Scientist: How does a nanobody grip a surface that mixes charged, polar and greasy side chains, when every polar group it buries must give up water? Our target is 6,7-dimethyl-8-ribityllumazine synthase from the Patescibacteria group.

The target sequence is: MQIEQDAAQMPSLQGAKIAILQAKWYHEHIDKMAEACAQLLKKAGCEPERHTLPGSLELPLAAQTLMRHAPPESPYDAVICFGAIMKGETYHFDMIMDMCSRGFTQVMLTEGVPIIMEVVPVSDLSQLVARSQDNNFNKGVEAALAAAEIIAWRRRVLS

The starting nanobody is: QVQLVESGGGMVQPGGSLRLSCAASGFKVKDAHMSWVRRAPGKGPEWVSSILSRGGVKLYADSVKGRFTISRDNAKNTLYLQMNSLKPEDTALYYCAKRNEDDEDETDDWGQGTQVTVSS

Backbone model:
Amino acid sequence: MQIEQDAAQMPSLQGAKIAILQAKWYHEHIDKMAEACAQLLKKAGCEPERHTLPGSLELPLAAQTLMRHAPPESPYDAVICFGAIMKGETYHFDMIMDMCSRGFTQVMLTEGVPIIMEVVPVSDLSQLVARSQDNNFNKGVEAALAAAEIIAWRRRVLS
Amino acid sequence: QVQLVESGGGMVQPGGSLRLSCAASGFKVKDAHMSWVRRAPGKGPEWVSSILSRGGVKLYADSVKGRFTISRDNAKNTLYLQMNSLKPEDTALYYCAKRNEDDEDETDDWGQGTQVTVSS
Repeated sequence: MQIEQDAAQMPSLQGAKIAILQAKWYHEHIDKMAEACAQLLKKAGCEPERHTLPGSLELPLAAQTLMRHAPPESPYDAVICFGAIMKGETYHFDMIMDMCSRGFTQVMLTEGVPIIMEVVPVSDLSQLVARSQDNNFNKGVEAALAAAEIIAWRRRVLS
Repeated sequence: QVQLVESGGGMVQPGGSLRLSCAASGFKVKDAHMSWVRRAPGKGPEWVSSILSRGGVKLYADSVKGRFTISRDNAKNTLYLQMNSLKPEDTALYYCAKRNEDDEDETDDWGQGTQVTVSS
């Protein structure tokens, strides 16, 4: 996949500290989101850290762990999370989605660090076909753009 | 009602060029996530290229890297695919698509397609 920014307007991310956290399950599709995200962040001046976690449920705690482990003089400016949750069992699916949503919200507001999250429901591995590949790249690009916008806004407001 | 009408396909020799057009109505191309997808004989759909509404970002599949260019004309509400250095493996029915809700791809809007044939 190749990204081109002919007419794109993206704030500079020079000096920003960003981490990408991704779930290990369904890695072929999640890797496409993370790859597109990382490529666009790099074009804007930020080489993101990359971390792989066992599953989507681990992402909120992993984000909090990174935020709290960061040196006080080098805090994270944003954390971007990519995951997928199988829709195979309604009970487990609903519970996992709910836990993720609540976890991300709590960490973001407790730590005061933006979290951009793309945790997608999947019904079947086969739903991630050629047309879904395009959507995965789009989600990665949109996450990078969202991170850049919130960081730029915070730089203006907090400066 | 969203409508997408592709045109510009045809027969061309290897190494040749074609420009596909997709005339859109019922929405503004500048505000949409637009894609080109192709289906070769006996194969499933293959994503080719996208142009995103936000940020003007363009994406290309590795199979067309450096050979194809996606663009749009907002005044004409038209999406384009410039195809250069065409190869026999580019032979396919090419569709223009408006991508809708990410979780349910069957809700996307599609054109009828335009045939591209690359052969000696």

Colleague: The effects on binding, like the structures, come from computation rather than measurement. Numbering runs sequentially along each chain, not by an antibody scheme. Each round mutates the incumbent, the best design so far.

Scientist: What do L52R and R99L do to the starting nanobody?

Colleague: Predicted affinity falls sharply. Binder L52, in CDR2, rests against target N138 and V141, while R99, in CDR3, forms a salt bridge with target D134. Leucine cannot replace that charge pair, but the variant has no reliable pose, and either mutation could be responsible.

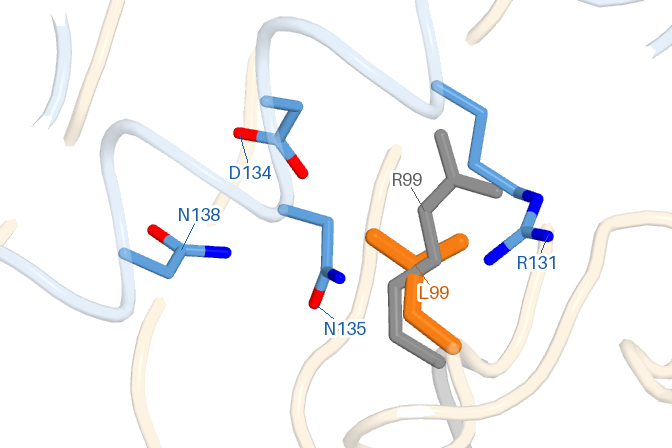
R99L near target R131 and D134, with the old side chain gray, the new one orange and target residues blue. These views use one predicted model apiece and draw its polar contacts as dashes; the description keeps to bonds found in a majority of the models.

Scientist: What about H33N in CDR1, with L52H and R99Y?

Colleague: Predicted affinity rises, making this the incumbent. Binder H52 keeps leucine's packing partners and adds hydrogen bonds to target N138 and E142, so a polar ring plausibly suits this mixed patch. Binder position 33 switches its hydrogen bond from target D134 to E142, and Y99 trades the salt bridge for packing against target N135 and N138. The contributions cannot be separated.

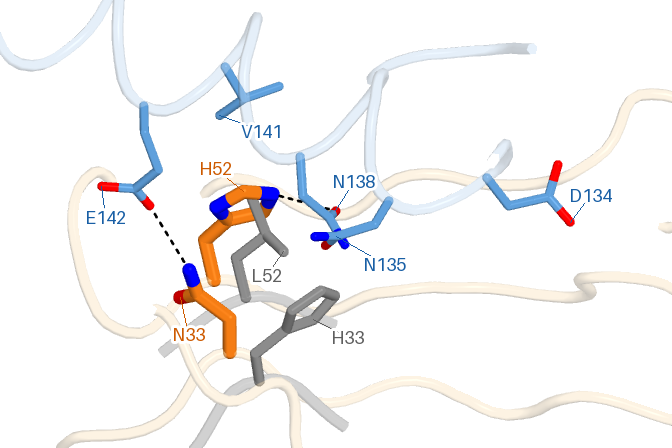
L52H and H33N with target D134, N138, V141 and E142.

Scientist: And H52L with G55V?

Colleague: They are expected to reduce affinity greatly, and no dependable pose emerges. Leucine cannot make the hydrogen bonds of binder H52. Binder G55 bonds to target Q5 through its backbone, an arrangement that branched valine may strain.

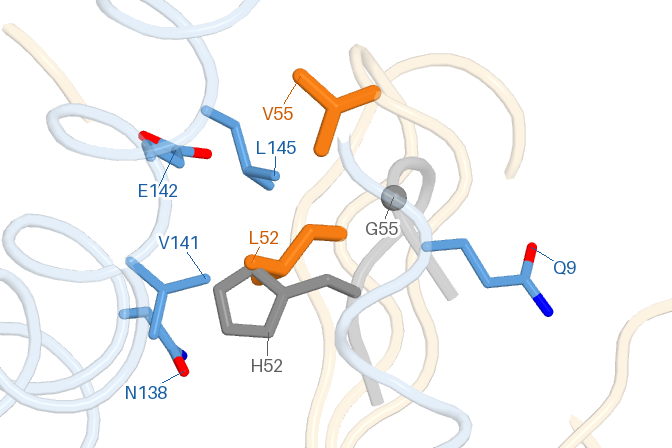
H52L and G55V with target Q9, N138 and E142.

Scientist: How do N33D, R54L and G56D fare?

Colleague: Predicted affinity decreases steeply, leaving the placement uncertain. In the incumbent, N33 bonds to target E142, R54 pairs with target E142 and E149, and G56 meets target D6 backbone to backbone. Adding acids and removing a positive charge probably makes this acidic surface repel the binder.

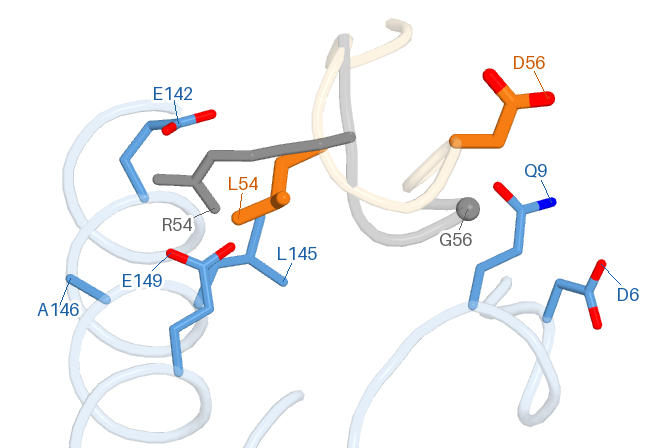
R54L and G56D, overlaid on the earlier pose, near target D6, E142 and E149.

Scientist: What happens with K58R and E106T?

Colleague: The pair is predicted to boost binding and is carried forward. Binder R58, in CDR2, keeps the backbone hydrogen bond to target E4 and adds salt bridges to E4 and D6. Its broad guanidinium group can span neighbouring acids. That is the likelier explanation, since binder position 106 makes no lasting contact before or after, though neither mutation appears alone.

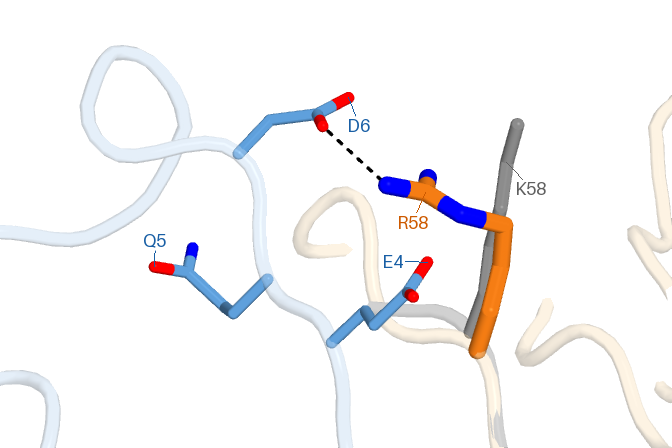
K58R with target E4, Q5 and D6.

Scientist: Then R54K with Y99R?

Colleague: Predicted affinity increases, and both join the incumbent. Binder Y99, by now hydrogen-bonded to target D134, gives way to a salt bridge. Binder S35 also bonds to D134, and binder E104 to target S123. Meanwhile K54 loses arginine's salt bridges and only grazes target L145. The gains around D134 may outweigh such losses.

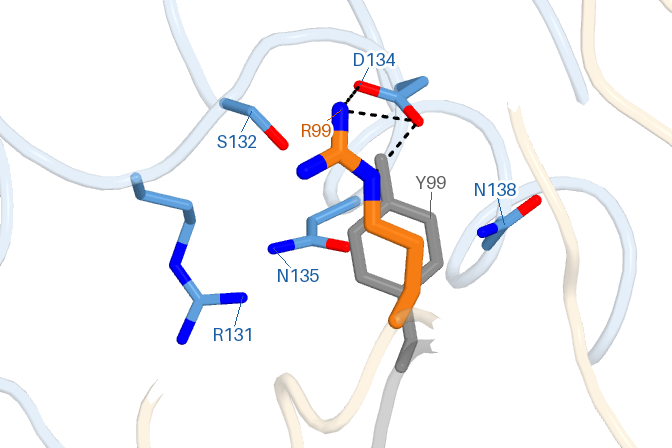
Y99R with target R131, D134 and N138.

Scientist: What of N33S and D108H?

Colleague: Predicted affinity falls a long way. The nanobody shifts, with S33 giving up the packing against target N138 and merely brushing N136. Binder position 108, previously free, now leans on target F137, while framework W47 loses that residue. The new contacts apparently do not repay the rearrangement.

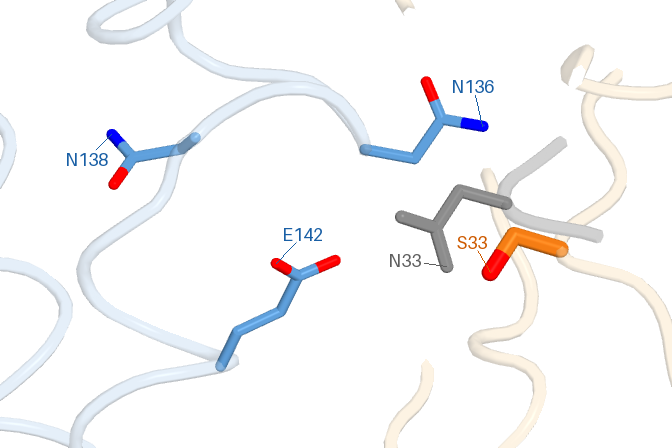
N33S with target N136, N138 and E142.

Scientist: Suppose we take H52F, R99K and E104D.

Colleague: They are predicted to diminish binding strongly. Binder F52 still lies against target N138 and V141, and K99 still pairs with target D134. However, the shorter D104 loses target S123, and binder D102 loses its salt bridge to target K139. These changes only partly explain so large a drop.

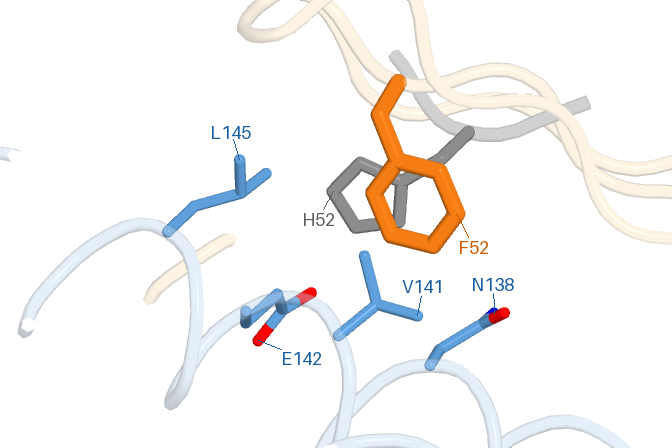
H52F with target N138, V141 and E142.

Scientist: And R99Y with D102E?

Colleague: Predicted affinity decreases, so the incumbent stays. Binder Y99 offers target D134 packing and a hydrogen bond in place of a salt bridge, while E102 no longer holds target K139. Keeping the charge at 102 does not by itself preserve that contact.

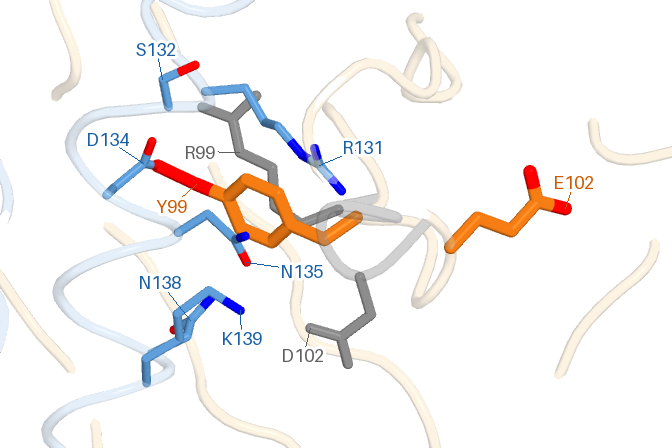
R99Y and D102E with target R131, D134 and K139.

Scientist: What do V57Y and R58K give?

Colleague: A large fall in predicted affinity, without a trustworthy pose. Binder V57 nestles against target L40 and V141, where tyrosine may be too bulky. Lysine at 58 probably forfeits arginine's salt bridges, although earlier designs dock with it.

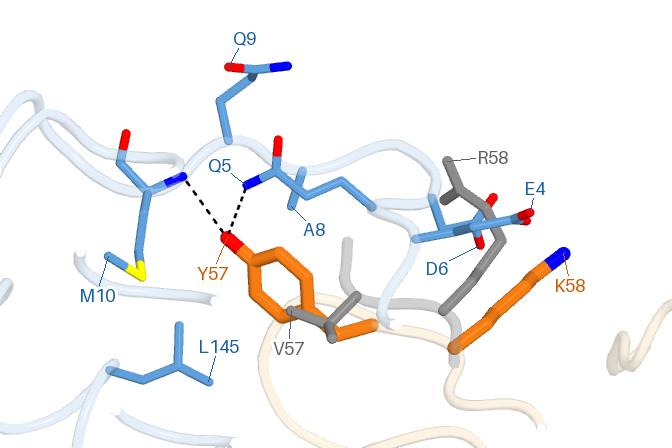
V57Y and R58K with target E4, D6 and Q9.

Scientist: How about H52W, R58K and E104D?

Colleague: This set is expected to reduce affinity severely. Tryptophan may crowd histidine's place against target N138 and V141, and the other mutations put bonds to target E4, D6 and S123 at risk. With the complex unresolved, that remains inference.

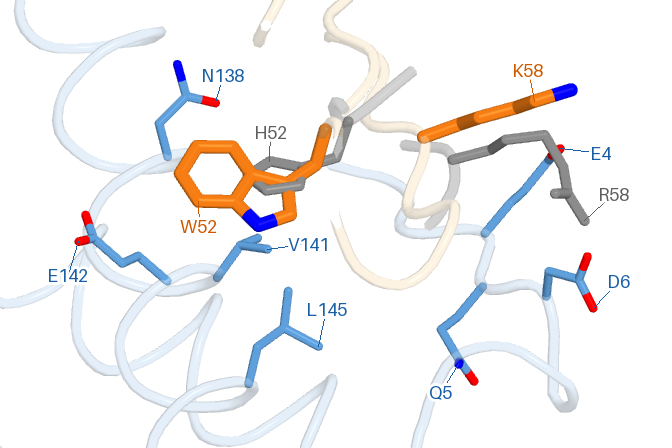
H52W and R58K with target E4, D6, N138 and V141.

Scientist: And G56D, R58K and E104L?

Colleague: Predicted affinity falls heavily, and no clear binding mode remains. The backbone of binder G56 bonds to target D6 and Q9, so aspartate would put acid beside acid just as R58's bridges are threatened. Leucine also lacks the carboxylate that binder E104 offers target S123.

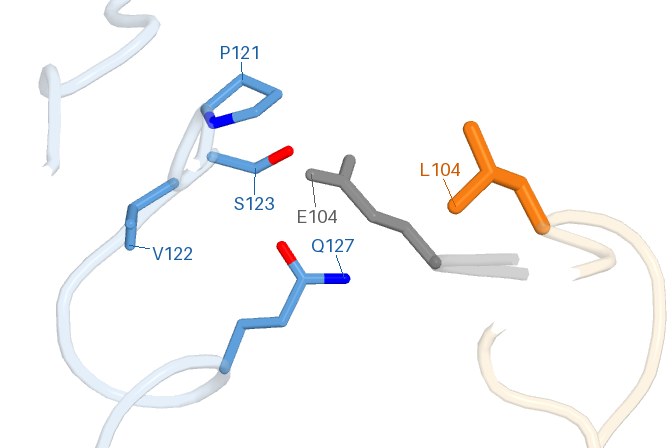
E104L, overlaid on the earlier pose, near target S123 and Q127.

Scientist: What if G56L accompanies E104L?

Colleague: Predicted affinity again decreases sharply, with no settled pose. Here R58 stays and no acid approaches target D6, so that repulsion cannot be the cause. Bulk at binder position 56, loss of the bond to target S123, or both may be.

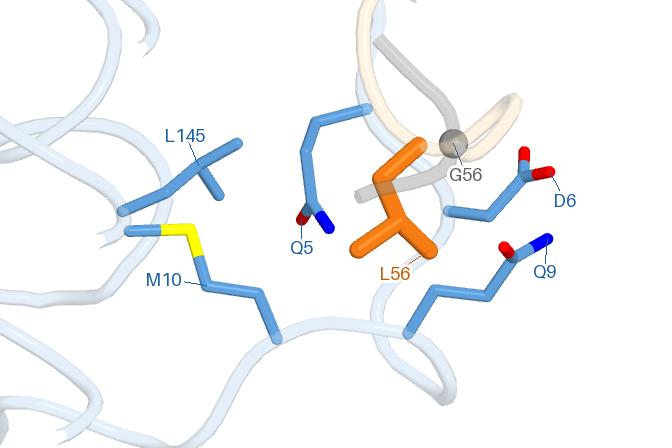
G56L, overlaid on the earlier pose, near target D6 and Q9.

Scientist: What follows from N33D, G56V and D108E?

Colleague: They are predicted to diminish binding greatly. Binder V56 keeps the backbone bond to target D6 and touches Q9 and M10, so a side chain can fit, though in a shifted pose. Binder D33 faces the like charge of target E142, where asparagine rested on N138. Binder E108 newly engages target N136 and F137, and W47 loses F137.

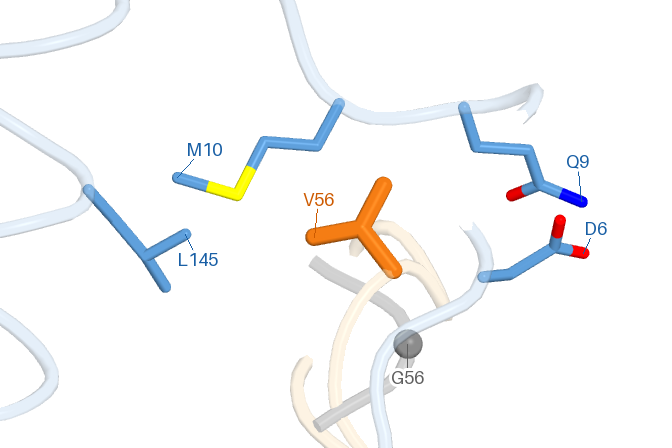
G56V with target D6, Q9 and M10.

Scientist: What about S50N, K54L and G55V?

Colleague: Predicted affinity falls far, and the nanobody cannot be placed reliably. Binder S50 and K54 only skim target D134 and L145, whereas G55 bonds to target Q5. Both variants containing G55V fare poorly, which suggests a need for glycine without isolating it.

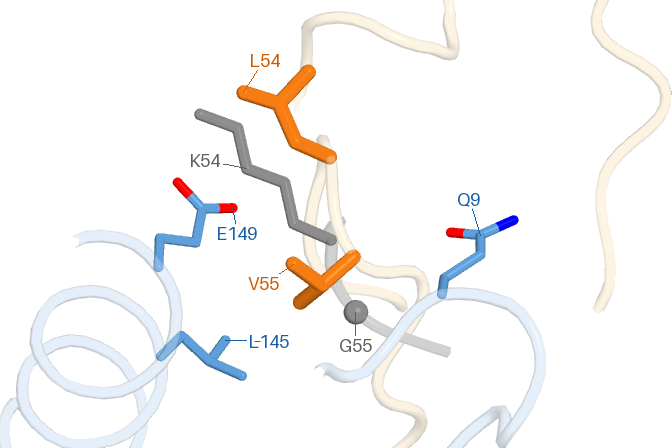
G55V and K54L with target Q9, L145 and E149.

Scientist: And T107D with D108Y?

Colleague: These are expected to reduce affinity drastically. Neither original CDR3 residue holds the target steadily, and the variant has no convincing pose, so contacts do not explain the result. The loop's shape might change.

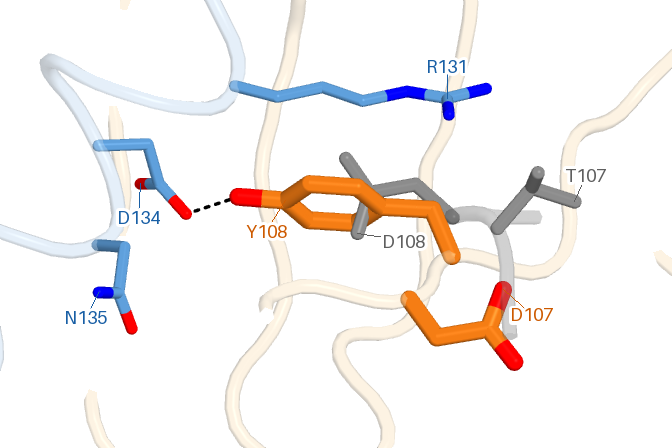
D108Y and T107D with target R131, D134 and N135.

Scientist: Which design ranks best overall?

Colleague: The incumbent from round six, with predicted affinity far above the start. It carries H33N, L52H, R54K, K58R and E106T, with position 99 back to arginine.

Its sequence is: QVQLVESGGGMVQPGGSLRLSCAASGFKVKDANMSWVRRAPGKGPEWVSSIHSKGGVRLYADSVKGRFTISRDNAKNTLYLQMNSLKPEDTALYYCAKRNEDDEDTTDDWGQGTQVTVSS

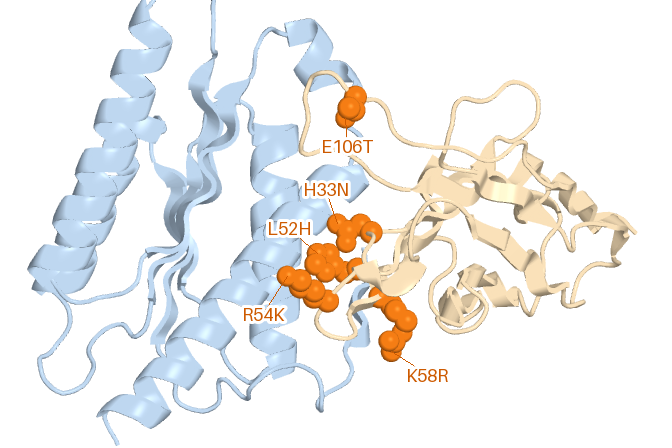
The final complex, target pale blue and binder pale orange, with side chains that differ from the start as orange spheres.

Scientist: So what does this target want from a binder?

Colleague: The predictions favor backbone pairing with the target's N-terminal segment, joining binder G56, R58 and Y60 to target D6, E4 and Q2. Arginine at 58 also reaches both acids. Hydrophobic binder residues W47, V57 and L59 cover target M1, I3, L40, F137 and V141, while histidine at 52 and neutral asparagine at 33 sit against target N138. In CDR3, they favor arginine at 99 for target D134, supported by binder S35, along with aspartate at 102 for target K139 and glutamate at 104 for target S123.

They disfavor acids at binder positions 33 and 56, larger aromatics at 52 and 57, and replacing G55, G56 or D108. Because every round combines mutations, these preferences are firmer for the combinations than for any single residue.